# Substitutions in an antibody Fv modelled against a Spo0E family protein

An arginine, long and positively charged, stood among the leucines, isoleucines and tyrosines of a mostly helical site. The site belonged to the target, an aspartyl-phosphate phosphatase Spo0E family protein from Clostridiaceae, and the binder was an antibody Fv. Every structure and binding outcome here was computed, not measured.

Target sequence: MSKQKELKEQIIELRNKMHIIIESKNDLLDYEVLSISQQLDHLLNEYYDVLSHIKNIKNIKKSSLEKFNR

Starting Fv: VH: EVQLQQSGTVLARPGTSVKMSCKASGYTVTYYEMHWVKQRPGQGLEWIGSISFANGNTNYKQKFKGKAKLTAVTSASTAYMEVNSLTNEDSAVYYCTRHYKGLPRAYWGQGTLVTVSA VL: DIQMTQTTSSLSASLGDRVTIGCRASQDLLFEVNWYQQKPDGAVRLLIYYASFLRSGVPSRFSGSGSGTHFSLTISNLEQEDIGTYFCHQDLNSSWTFGSGTKLEIK

The predicted pose of the binder on its target:
């Protein structure tokens, strides 16, 4: 499983968990909600770092193949 | 209940400054950022910037750097925005809104109308 | 900067209609899109967060969908109180962007 897909699945799971917890709680300062939100921010940052790296590698390889096939 | 009470309407002359306030109640301000949004008549919402009550850190949209200054007094649960060197382009309603990234409970103040005229 | 594009600036519909408002992001936002309603009096409220989750207290006739760069807000069974302007919003990072808004009118 690629790192990008792994992170996306973790993000999906965490946002769903957060939504369930928020619906069950009325406390705006709930530490569980805040903790999950912070974890989600970290995963999102990691996801975009990975996404940027993958796109750069993919573009370089494709351009080289086009040159070679000429 | 979360409430954001903003200061009243301001009539100002070009070249002056205005300082408006946003008083928060019903929650602990140090866990949330306060954001400020501008809306000119008949126009959409434009983000100005944000401030953290916990540490005073600010973020600004580039066009508002040096134009708007965000401050906060945590002991008074109040955020402030000062807009300087006023021109007609600064005539707008200015909103404060509470936000913590990832939380679905955004609350908005009622807005402060600023009118700049000679 | 992340651009949020709402190509429809105004929309006129009848009571009971289903309307869909679109929003396109200039980069992959995954799910980091919110939808706001601004009433004619200026009051702003959050309708949808994380692209598809309905905020508590918002009628179930509102729904959101999309991921990545294409997002939509759907209002089924349109009611008179739904008059207003609808904004998509990205909060992926600390620099917010709103779409230009779609004004909804009931004919």
């Amino acid at each position: 499983m690629s790192k990008q897909k792994e992170l996306k699945e973790q993000i999906i799971e965490l946002r769903n968990k957060m939504h369930i917890i928020i619906e069950s709680k009325n406390d705006l300062l709930d530490y569980e909600v805040l903790s999950i939100s912070q974890q989600l921010d970290h995963l999102l940052n990691e996801y975009y770092d990975v996404l940027s790296h993958i796109k750069n590698i993919k573009n370089i390889k494709k351009s080289s193949l086009e040159k070679f096939n000429r | 209940e979360v409430q954001l009470q903003q200061s009243g309407t301001v009539l100002a002359r070009p070249g002056t400054s205005v300082k408006m306030s946003c008083k928060a109640s019903g929650y602990t301000v140090t866990y949330y950022e306060m954001h400020w949004v501008k809306q000119r008549p008949g126009q959409g919402l434009e983000w100005i910037g944000s401030i953290s009550f916990a540490n005073g850190n600010t973020n600004y949209k580039q066009k508002f750097k040096g134009k708007a200054k965000l401050t906060a007094v945590t002991s008074a649960s109040t955020a402030y925005m000062e807009v300087n060197s006023l021109t007609n382009e600064d005539s707008a309603v200015y909103y404060c809104t509470r936000h913590y990234k990832g939380l679905p409970r955004a609350y908005w103040g009622q807005g402060t109308l600023v009118t700049v005229s000679a | 900067d992340i651009q949020m594009t709402q190509t429809t600036s105004s929309l006129s519909a009848s009571l009971g209609d289903r309307v869909t408002i679109g929003c396109r992001a200039s980069q992959d936002l995954l799910f980091e899109v919110n939808w706001y309603q601004q009433k004619p009096d200026g009051a702003v409220r959050l309708l949808i967060y994380y692209a598809s989750f309905l905020r508590s207290g918002v009628p179930s006739r509102f729904s959101g969908s999309g991921s990545g760069t294409h997002f939509s807000l759907t209002i089924s069974n349109l009611e008179q109180e739904d008059i207003g302007t609808y904004f998509c919003h990205q909060d992926l990072n600390s620099s917010w962007t709103f779409g230009s808004g779609t004004k909804l009118e009931i004919k």

H: and L: mark the binder's heavy and light chains, each numbered sequentially, and unprefixed residues belong to the target. Each step was built on and compared with the baseline, the best design up to that point.

## Step 1

H:Tyr31Asn + H:Gly102Thr + L:Leu54Ser left the predicted stability of the complex about unchanged. In CDR-H1, asparagine rested on Leu29 as tyrosine had. In CDR-H3, H:Thr102 gained a hydrogen bond to Ser37 while the backbone of H:Lys101 lost one, possibly an even trade. L:Ser54 stayed peripheral, and the starting design remained the baseline.

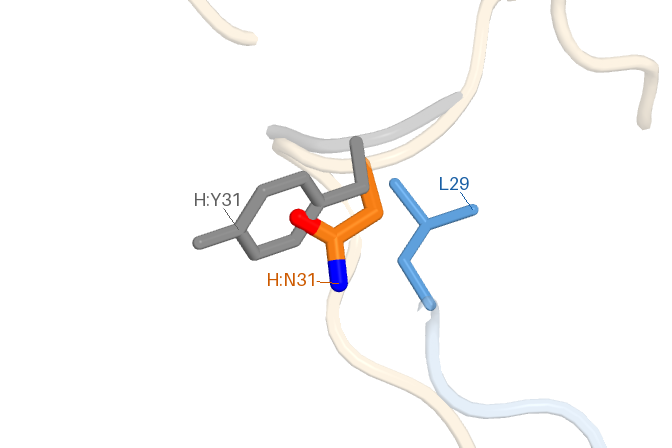
H:Tyr31Asn beside Leu29, with the old binder laid onto the new pose, the old side chain gray, the new one orange and target residues blue. Here and below, any dashes link polar atoms that lie close in one sampled model; the text goes by what most predictions agree on, which may be fewer bonds.

## Step 2

With L:Leu29Val + L:Glu32Gln + L:Phe53Pro, the predicted result was no real change in binding. Proline in CDR-L2 kept the contact with His19 but gave up Arg15 and Asn16, and L:Gln32 still lay against Leu44. The pose shifted and CDR-L1 lost its backbone hydrogen bonds to Tyr48, perhaps offset by new H:Lys101 contacts with Leu44 and Asn45. The baseline stood.

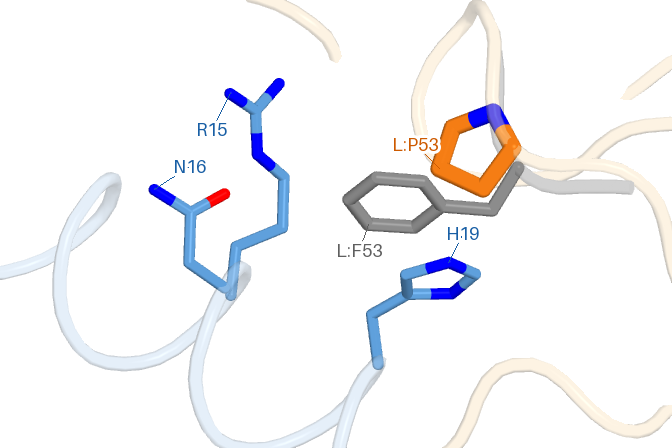
L:Phe53Pro with Arg15, Asn16 and His19.

## Step 3

H:Tyr100Leu neither raised nor lowered predicted affinity appreciably. The CDR-H3 tyrosine had leaned on Leu34, whereas leucine also reached Val33 and Ser37 in a shifted pose. H:Thr28 met Asp30 as H:Tyr31 left Leu29. The aromatic ring appeared dispensable, but the substitution was not kept.

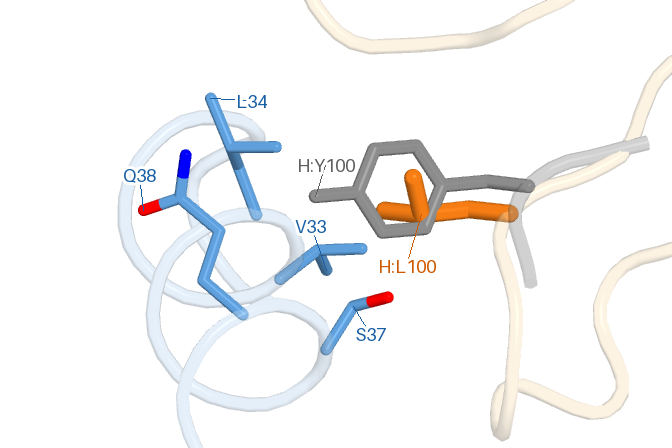
H:Tyr100Leu with Val33, Leu34, Ser37 and Gln38.

## Step 4

The binder bearing H:Thr28Tyr + L:Asp28Met + L:Tyr50Trp was predicted to engage the target about as tightly as the baseline. Tryptophan in CDR-L2 retained Arg15 and Met18 but traded Leu40 for His19. Methionine lost the aspartate's contact with Leu51 and its backbone bond to Tyr48, while H:Tyr28 only grazed Leu28. The pose moved and L:Glu32 bonded to Tyr48, possibly compensating. Nothing was carried forward.

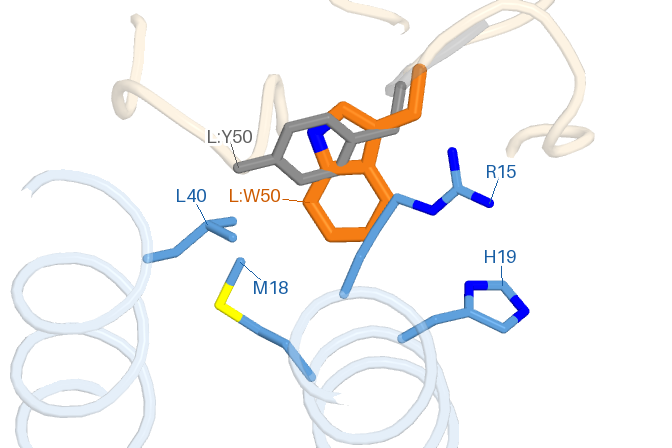
L:Tyr50Trp with Arg15, Met18, His19 and Leu40.

## Step 5

H:Lys101Arg + L:Tyr50Ile + L:Leu92Glu weakened predicted binding and were discarded. Previously, the lysine had formed a salt bridge with Asp41, the tyrosine had covered Arg15, Met18 and Leu40, and the CDR-L3 leucine had rested on Tyr48. Putting a charge against that ring may have been costly, but the variant yielded no reliable structure to show which substitution mattered.

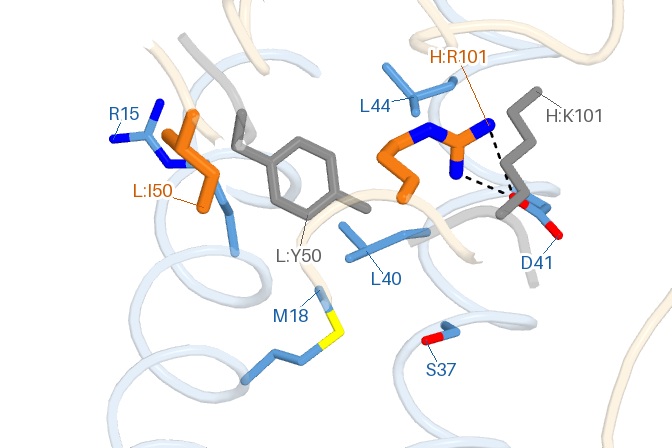
H:Lys101Arg and L:Tyr50Ile with Arg15, Met18, Ser37, Leu40, Asp41 and Leu44.

## Step 6

H:Pro104Ala + L:Leu29Ile + L:Leu30Val destabilized the modelled complex and were dropped. In the baseline, H:Pro104 touched Ile22, L:Leu30 fitted against Lys8, Ile11 and Tyr47, and both leucines made backbone bonds to Tyr48. Shorter side chains might have left gaps, although the new pose was too uncertain to tell.

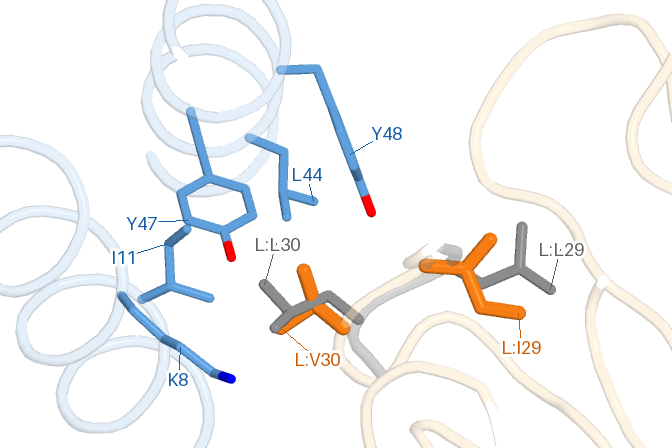
L:Leu30Val and L:Leu29Ile with Lys8, Ile11, Leu44, Tyr47 and Tyr48.

## Step 7

When the binder took on H:Gly102Tyr + L:Tyr50Ala + L:Phe53His, the result was a predicted improvement in binding. Glycine had scarcely reached the target, whereas H:Tyr102 lay against Arg15, Ser37, Leu40, Asp41, Leu44 and Ser63 and hydrogen-bonded to the side chain and backbone of Asp41. L:Ala50 kept only Arg15, plausibly making room for the incoming ring at Leu40. L:His53 stayed against Asn16 and His19 and added a bond to Asn16 that phenylalanine could not offer. Individual contributions were not separable, and all three entered the baseline.

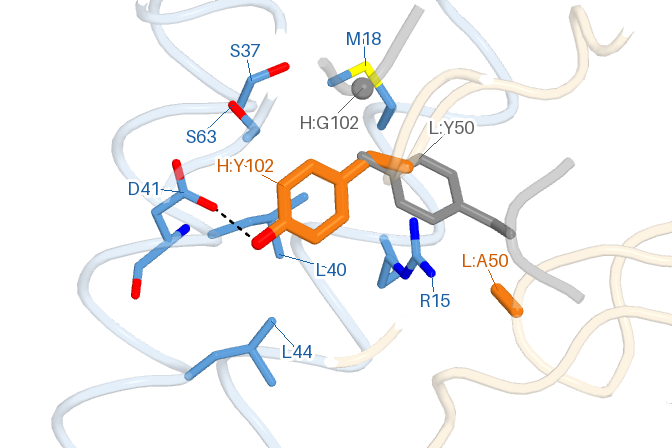
H:Gly102Tyr and L:Tyr50Ala with Arg15, Met18, Ser37, Leu40, Asp41, Leu44 and Ser63.

## Step 8

L:Asp28Leu lowered predicted affinity relative to the new baseline. This CDR-L1 aspartate now hydrogen-bonded to Tyr47, besides touching Leu51 and bonding to Tyr48 through its backbone. Leucine merely brushed Tyr48, and the pose shifted. Methionine had been tolerated in step 4, but with other substitutions and before the Tyr47 bond appeared, so the polar group may have gained importance since. Aspartate stayed.

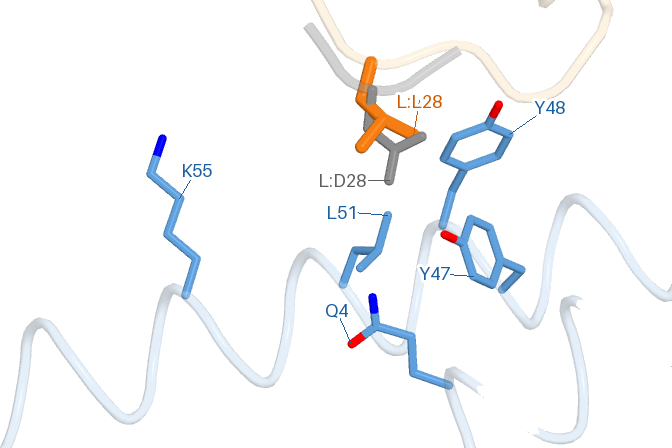
L:Asp28Leu with Gln4, Tyr47, Tyr48, Leu51 and Lys55.

## Step 9

The binder bearing L:Leu30Thr was predicted to engage the target far less tightly. Threonine retained Tyr47 but lost Lys8, Ile11 and the backbone bond to Tyr48. That bond had also disappeared in step 2 without a net penalty, which pointed to leucine's nonpolar reach as the likelier need. The valine variant of step 6 fitted this reading, and leucine was retained.

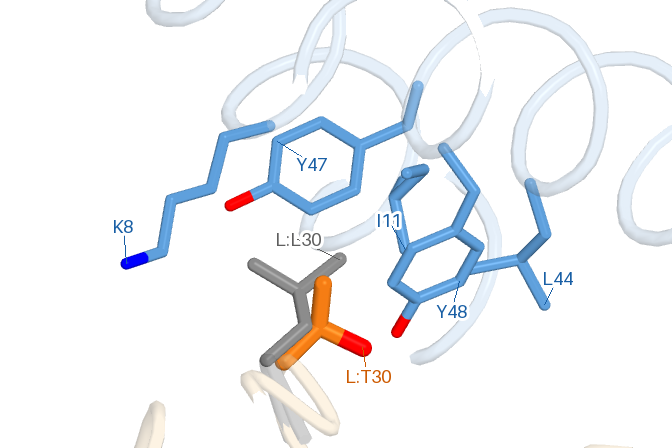
L:Leu30Thr with Lys8, Ile11, Leu44, Tyr47 and Tyr48.

## Step 10

H:Tyr31Asp greatly strengthened predicted binding and joined the baseline. Tyrosine had touched Leu29 and Phe68, while aspartate kept only Leu29. Nearby, H:Tyr32 gained a hydrogen bond to the backbone of Asp27, and H:Arg105 gained one to that of Leu28. The heavy chain may have settled better against this target loop, though the aspartate's own contacts did not explain so large a gain.

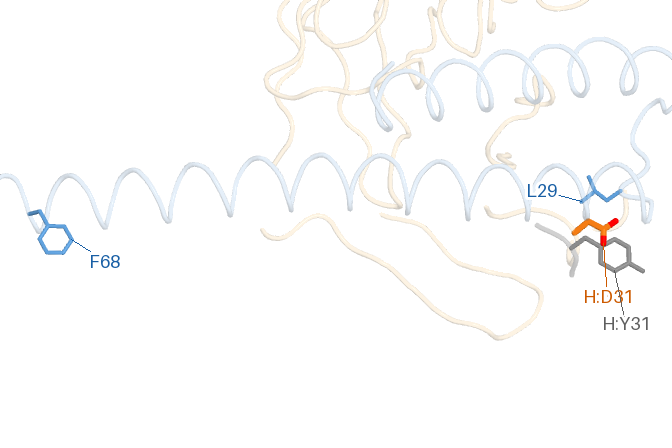
H:Tyr31Asp with Leu29 and Phe68.

## Step 11

H:Leu103Asp strongly destabilized the predicted complex and was rejected. The CDR-H3 leucine had nestled against Met18 and Val33, and aspartate left both for Leu28. Hydrogen bonds from H:Tyr32 to Asp27 and from H:Tyr102 to Arg15 also vanished. A carboxylate is costly to strip of water, and these nonpolar neighbours probably offered nothing in return.

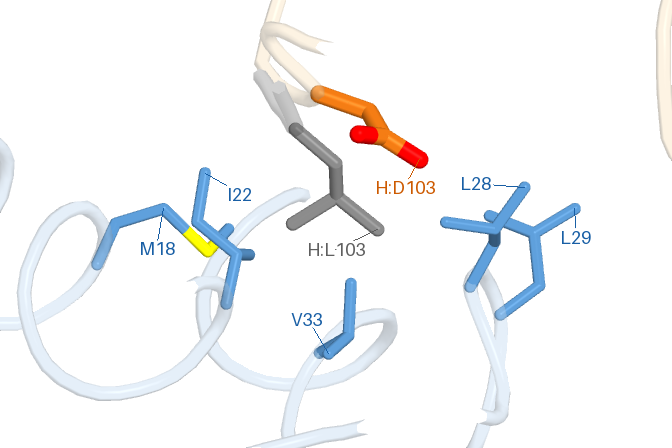
H:Leu103Asp with Met18, Ile22, Leu28, Leu29 and Val33.

## Step 12

With H:Asp31Glu + L:Asp28Glu + L:Phe31Lys, the predicted result was a large loss of binding. The longer H:Glu31 bonded to the Leu28 backbone but brought its charge close to Asp27, and the shifted pose lacked the baseline's salt bridge between H:Arg98 and Asp27. L:Glu28 lost its bonds to Tyr47 and Tyr48, and L:Lys31 gave up phenylalanine's packing against Lys8 and Ile12. Any of these could have contributed, and none was kept.

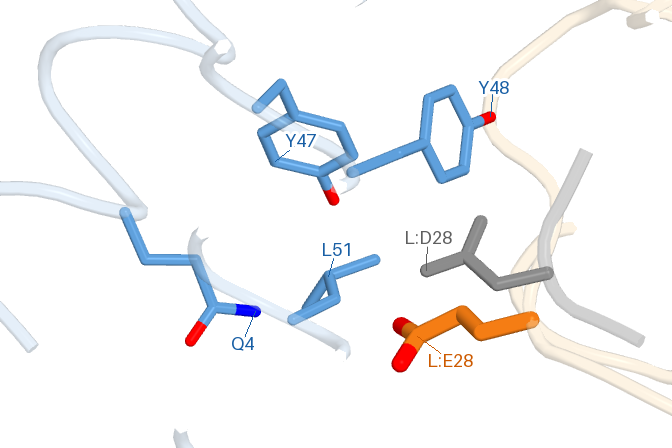
L:Asp28Glu with Gln4, Tyr47, Tyr48 and Leu51.

## Step 13

H:Asp31Gly + H:Tyr102His + L:His53Asn sharply lowered predicted affinity. H:His102 still bonded to Asp41 and touched Leu40, but the smaller ring missed Arg15 and Leu44. Glycine hardly met Leu29, and L:Asn53 kept His19 while losing Asn16. A salt bridge formed between H:Lys101 and Asp41 as that between H:Arg98 and Asp27 broke. The losses seemed widely spread, and the baseline stood.

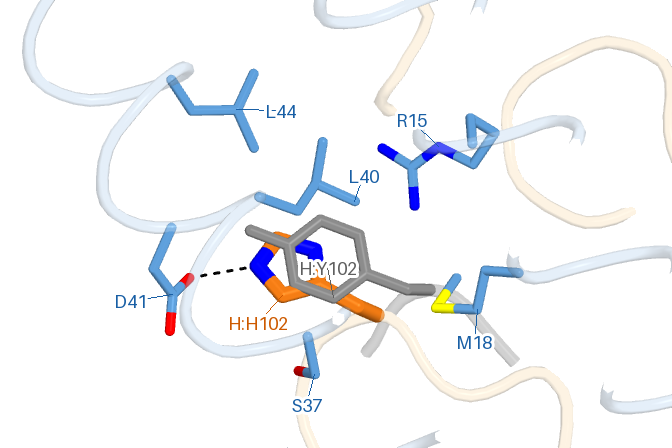
H:Tyr102His with Arg15, Met18, Ser37, Leu40, Asp41 and Leu44.

## Step 14

The binder bearing H:Tyr32Gln + H:Tyr100Asp + L:Glu32Ser was expected to hold the target much less tightly. Both tyrosines had flanked Leu29, while L:Glu32 had paired with Arg15 and rested on Leu44. None of the replacements made a stable contact, and the pose shifted. Smaller polar groups apparently could not supply that packing and charge pairing, and the set was dropped.

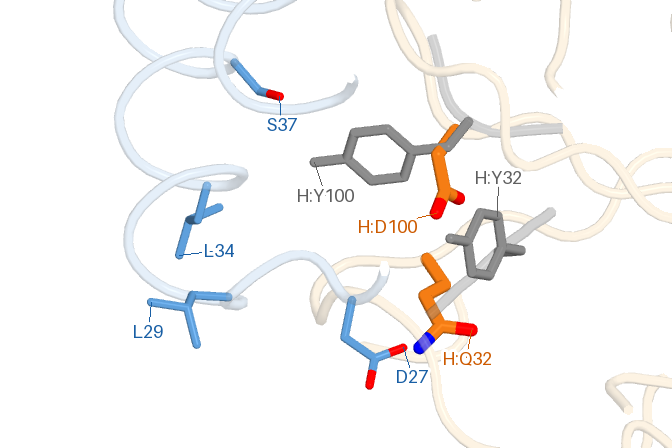
H:Tyr100Asp and H:Tyr32Gln with Asp27, Leu29, Leu34 and Ser37.

## Step 15

H:His99Ser + H:Tyr100Leu + L:Ser95Pro strengthened predicted binding, and all were carried forward. H:Leu100 kept Leu29 but lost Ser37, and the other two positions had no steady target contact before or after. H:Tyr102 even shed some packing, so the contacts did not account for the gain. H:Tyr100Leu alone had been neutral on the starting design, leaving a change in CDR-H3 or CDR-L3 shape as one untested explanation.

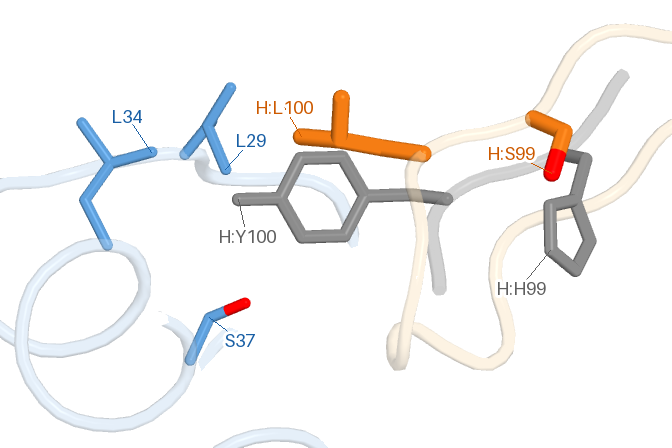
H:Tyr100Leu and H:His99Ser with Leu29, Leu34 and Ser37.

## Step 16

H:Phe53Pro left the modelled complex about as stable as before. Neither residue at this CDR-H2 position held the target, which probably explained the tolerance. A new backbone bond from L:Ser56 to Glu23 brought no clear benefit, and the substitution was not adopted.

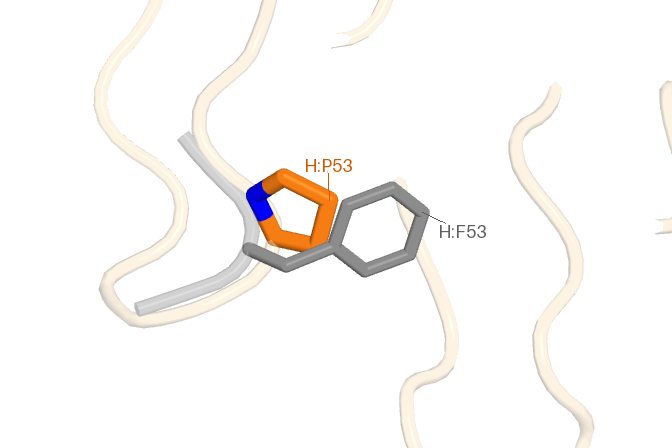
H:Phe53Pro, with no target residue near enough to be drawn.

## Step 17

Introducing H:Tyr102Glu + H:Arg105Leu + L:His53Glu resulted in a large predicted loss of binding. The set removed the ring against Leu40 and Leu44, the arginine bonded to the Asn26 and Leu28 backbone, and the histidine bonded to Asn16. H:Glu102 might also have repelled Asp41, but no dependable pose emerged to confirm this. The baseline was retained.

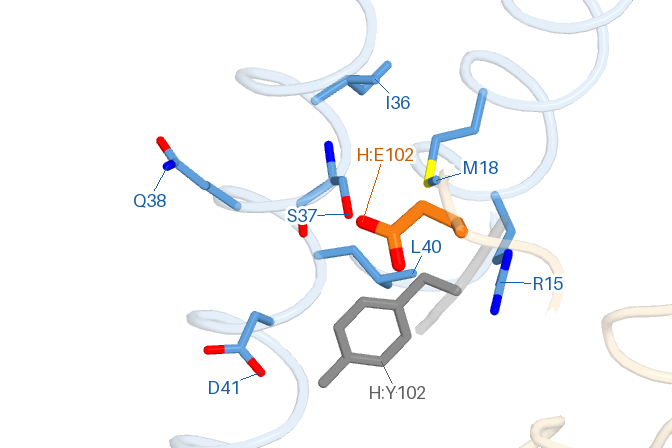
H:Tyr102Glu, laid onto the earlier design's pose, with Arg15, Met18, Ile36, Ser37, Gln38, Leu40 and Asp41.

## Step 18

H:Asp31Gly + H:Pro104Thr + L:His53Asn lowered predicted affinity markedly and were not kept. Threonine lost proline's contact with Ile22, and H:Arg105 let go of the target loop's backbone. As in step 13, glycine largely withdrew from Leu29 and asparagine from Asn16. The recurrence cast suspicion on that shared pair without isolating either substitution.

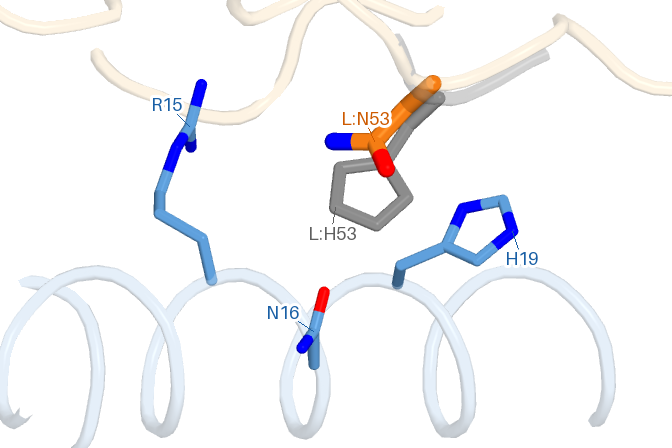
L:His53Asn with Arg15, Asn16 and His19.

## The final design

The best design was that of step 15, with a confidently modelled interface and much stronger predicted binding than the start. It carried H:Tyr31Asp + H:His99Ser + H:Tyr100Leu + H:Gly102Tyr + L:Tyr50Ala + L:Phe53His + L:Ser95Pro.

Final Fv: VH: EVQLQQSGTVLARPGTSVKMSCKASGYTVTDYEMHWVKQRPGQGLEWIGSISFANGNTNYKQKFKGKAKLTAVTSASTAYMEVNSLTNEDSAVYYCTRSLKYLPRAYWGQGTLVTVSA VL: DIQMTQTTSSLSASLGDRVTIGCRASQDLLFEVNWYQQKPDGAVRLLIYAASHLRSGVPSRFSGSGSGTHFSLTISNLEQEDIGTYFCHQDLNSPWTFGSGTKLEIK

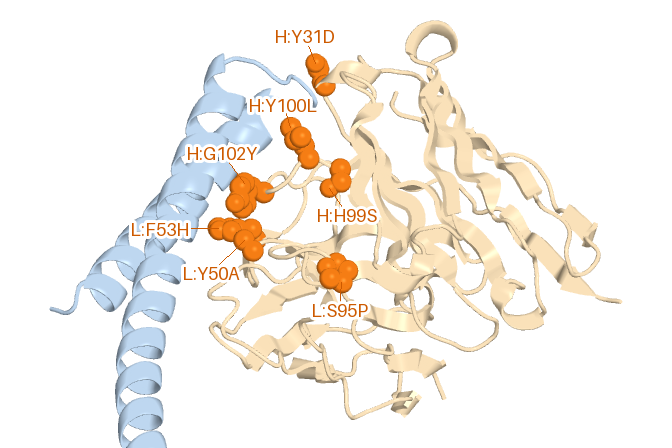
The whole final complex, with the target pale blue, the binder pale orange and side chains that differ from the start as orange spheres.

## What the predictions favored

Single substitutions gave the clearest guidance. The predictions favored nonpolar leucines at L:30, against Lys8, Ile11 and Tyr47, and at H:103, against Ile22 and Val33. They also favored short acidic side chains at L:28, bonded to Tyr47, and at H:31, beside Leu29.

Combined substitutions suggested a large ring with a polar tip at H:102, covering Leu40 and Leu44 and bonding to Asp41, accompanied by a small residue at L:50 and histidine at L:53 facing Asn16. The preferred model also paired L:Glu32 with Arg15 and H:Arg98 with Asp27, held the loop backbone with H:Arg105, and placed H:Tyr32 and H:Leu100 on Leu29, H:Pro104 on Ile22 and L:Phe31 on Ile12.

The predictions most directly disfavored a short polar residue at L:30, an acid at H:103 and leucine at L:28. Less certainly, they argued against bringing negative charge close to Asp27 or Asp41, and against shrinking the side chains at H:102 and L:53.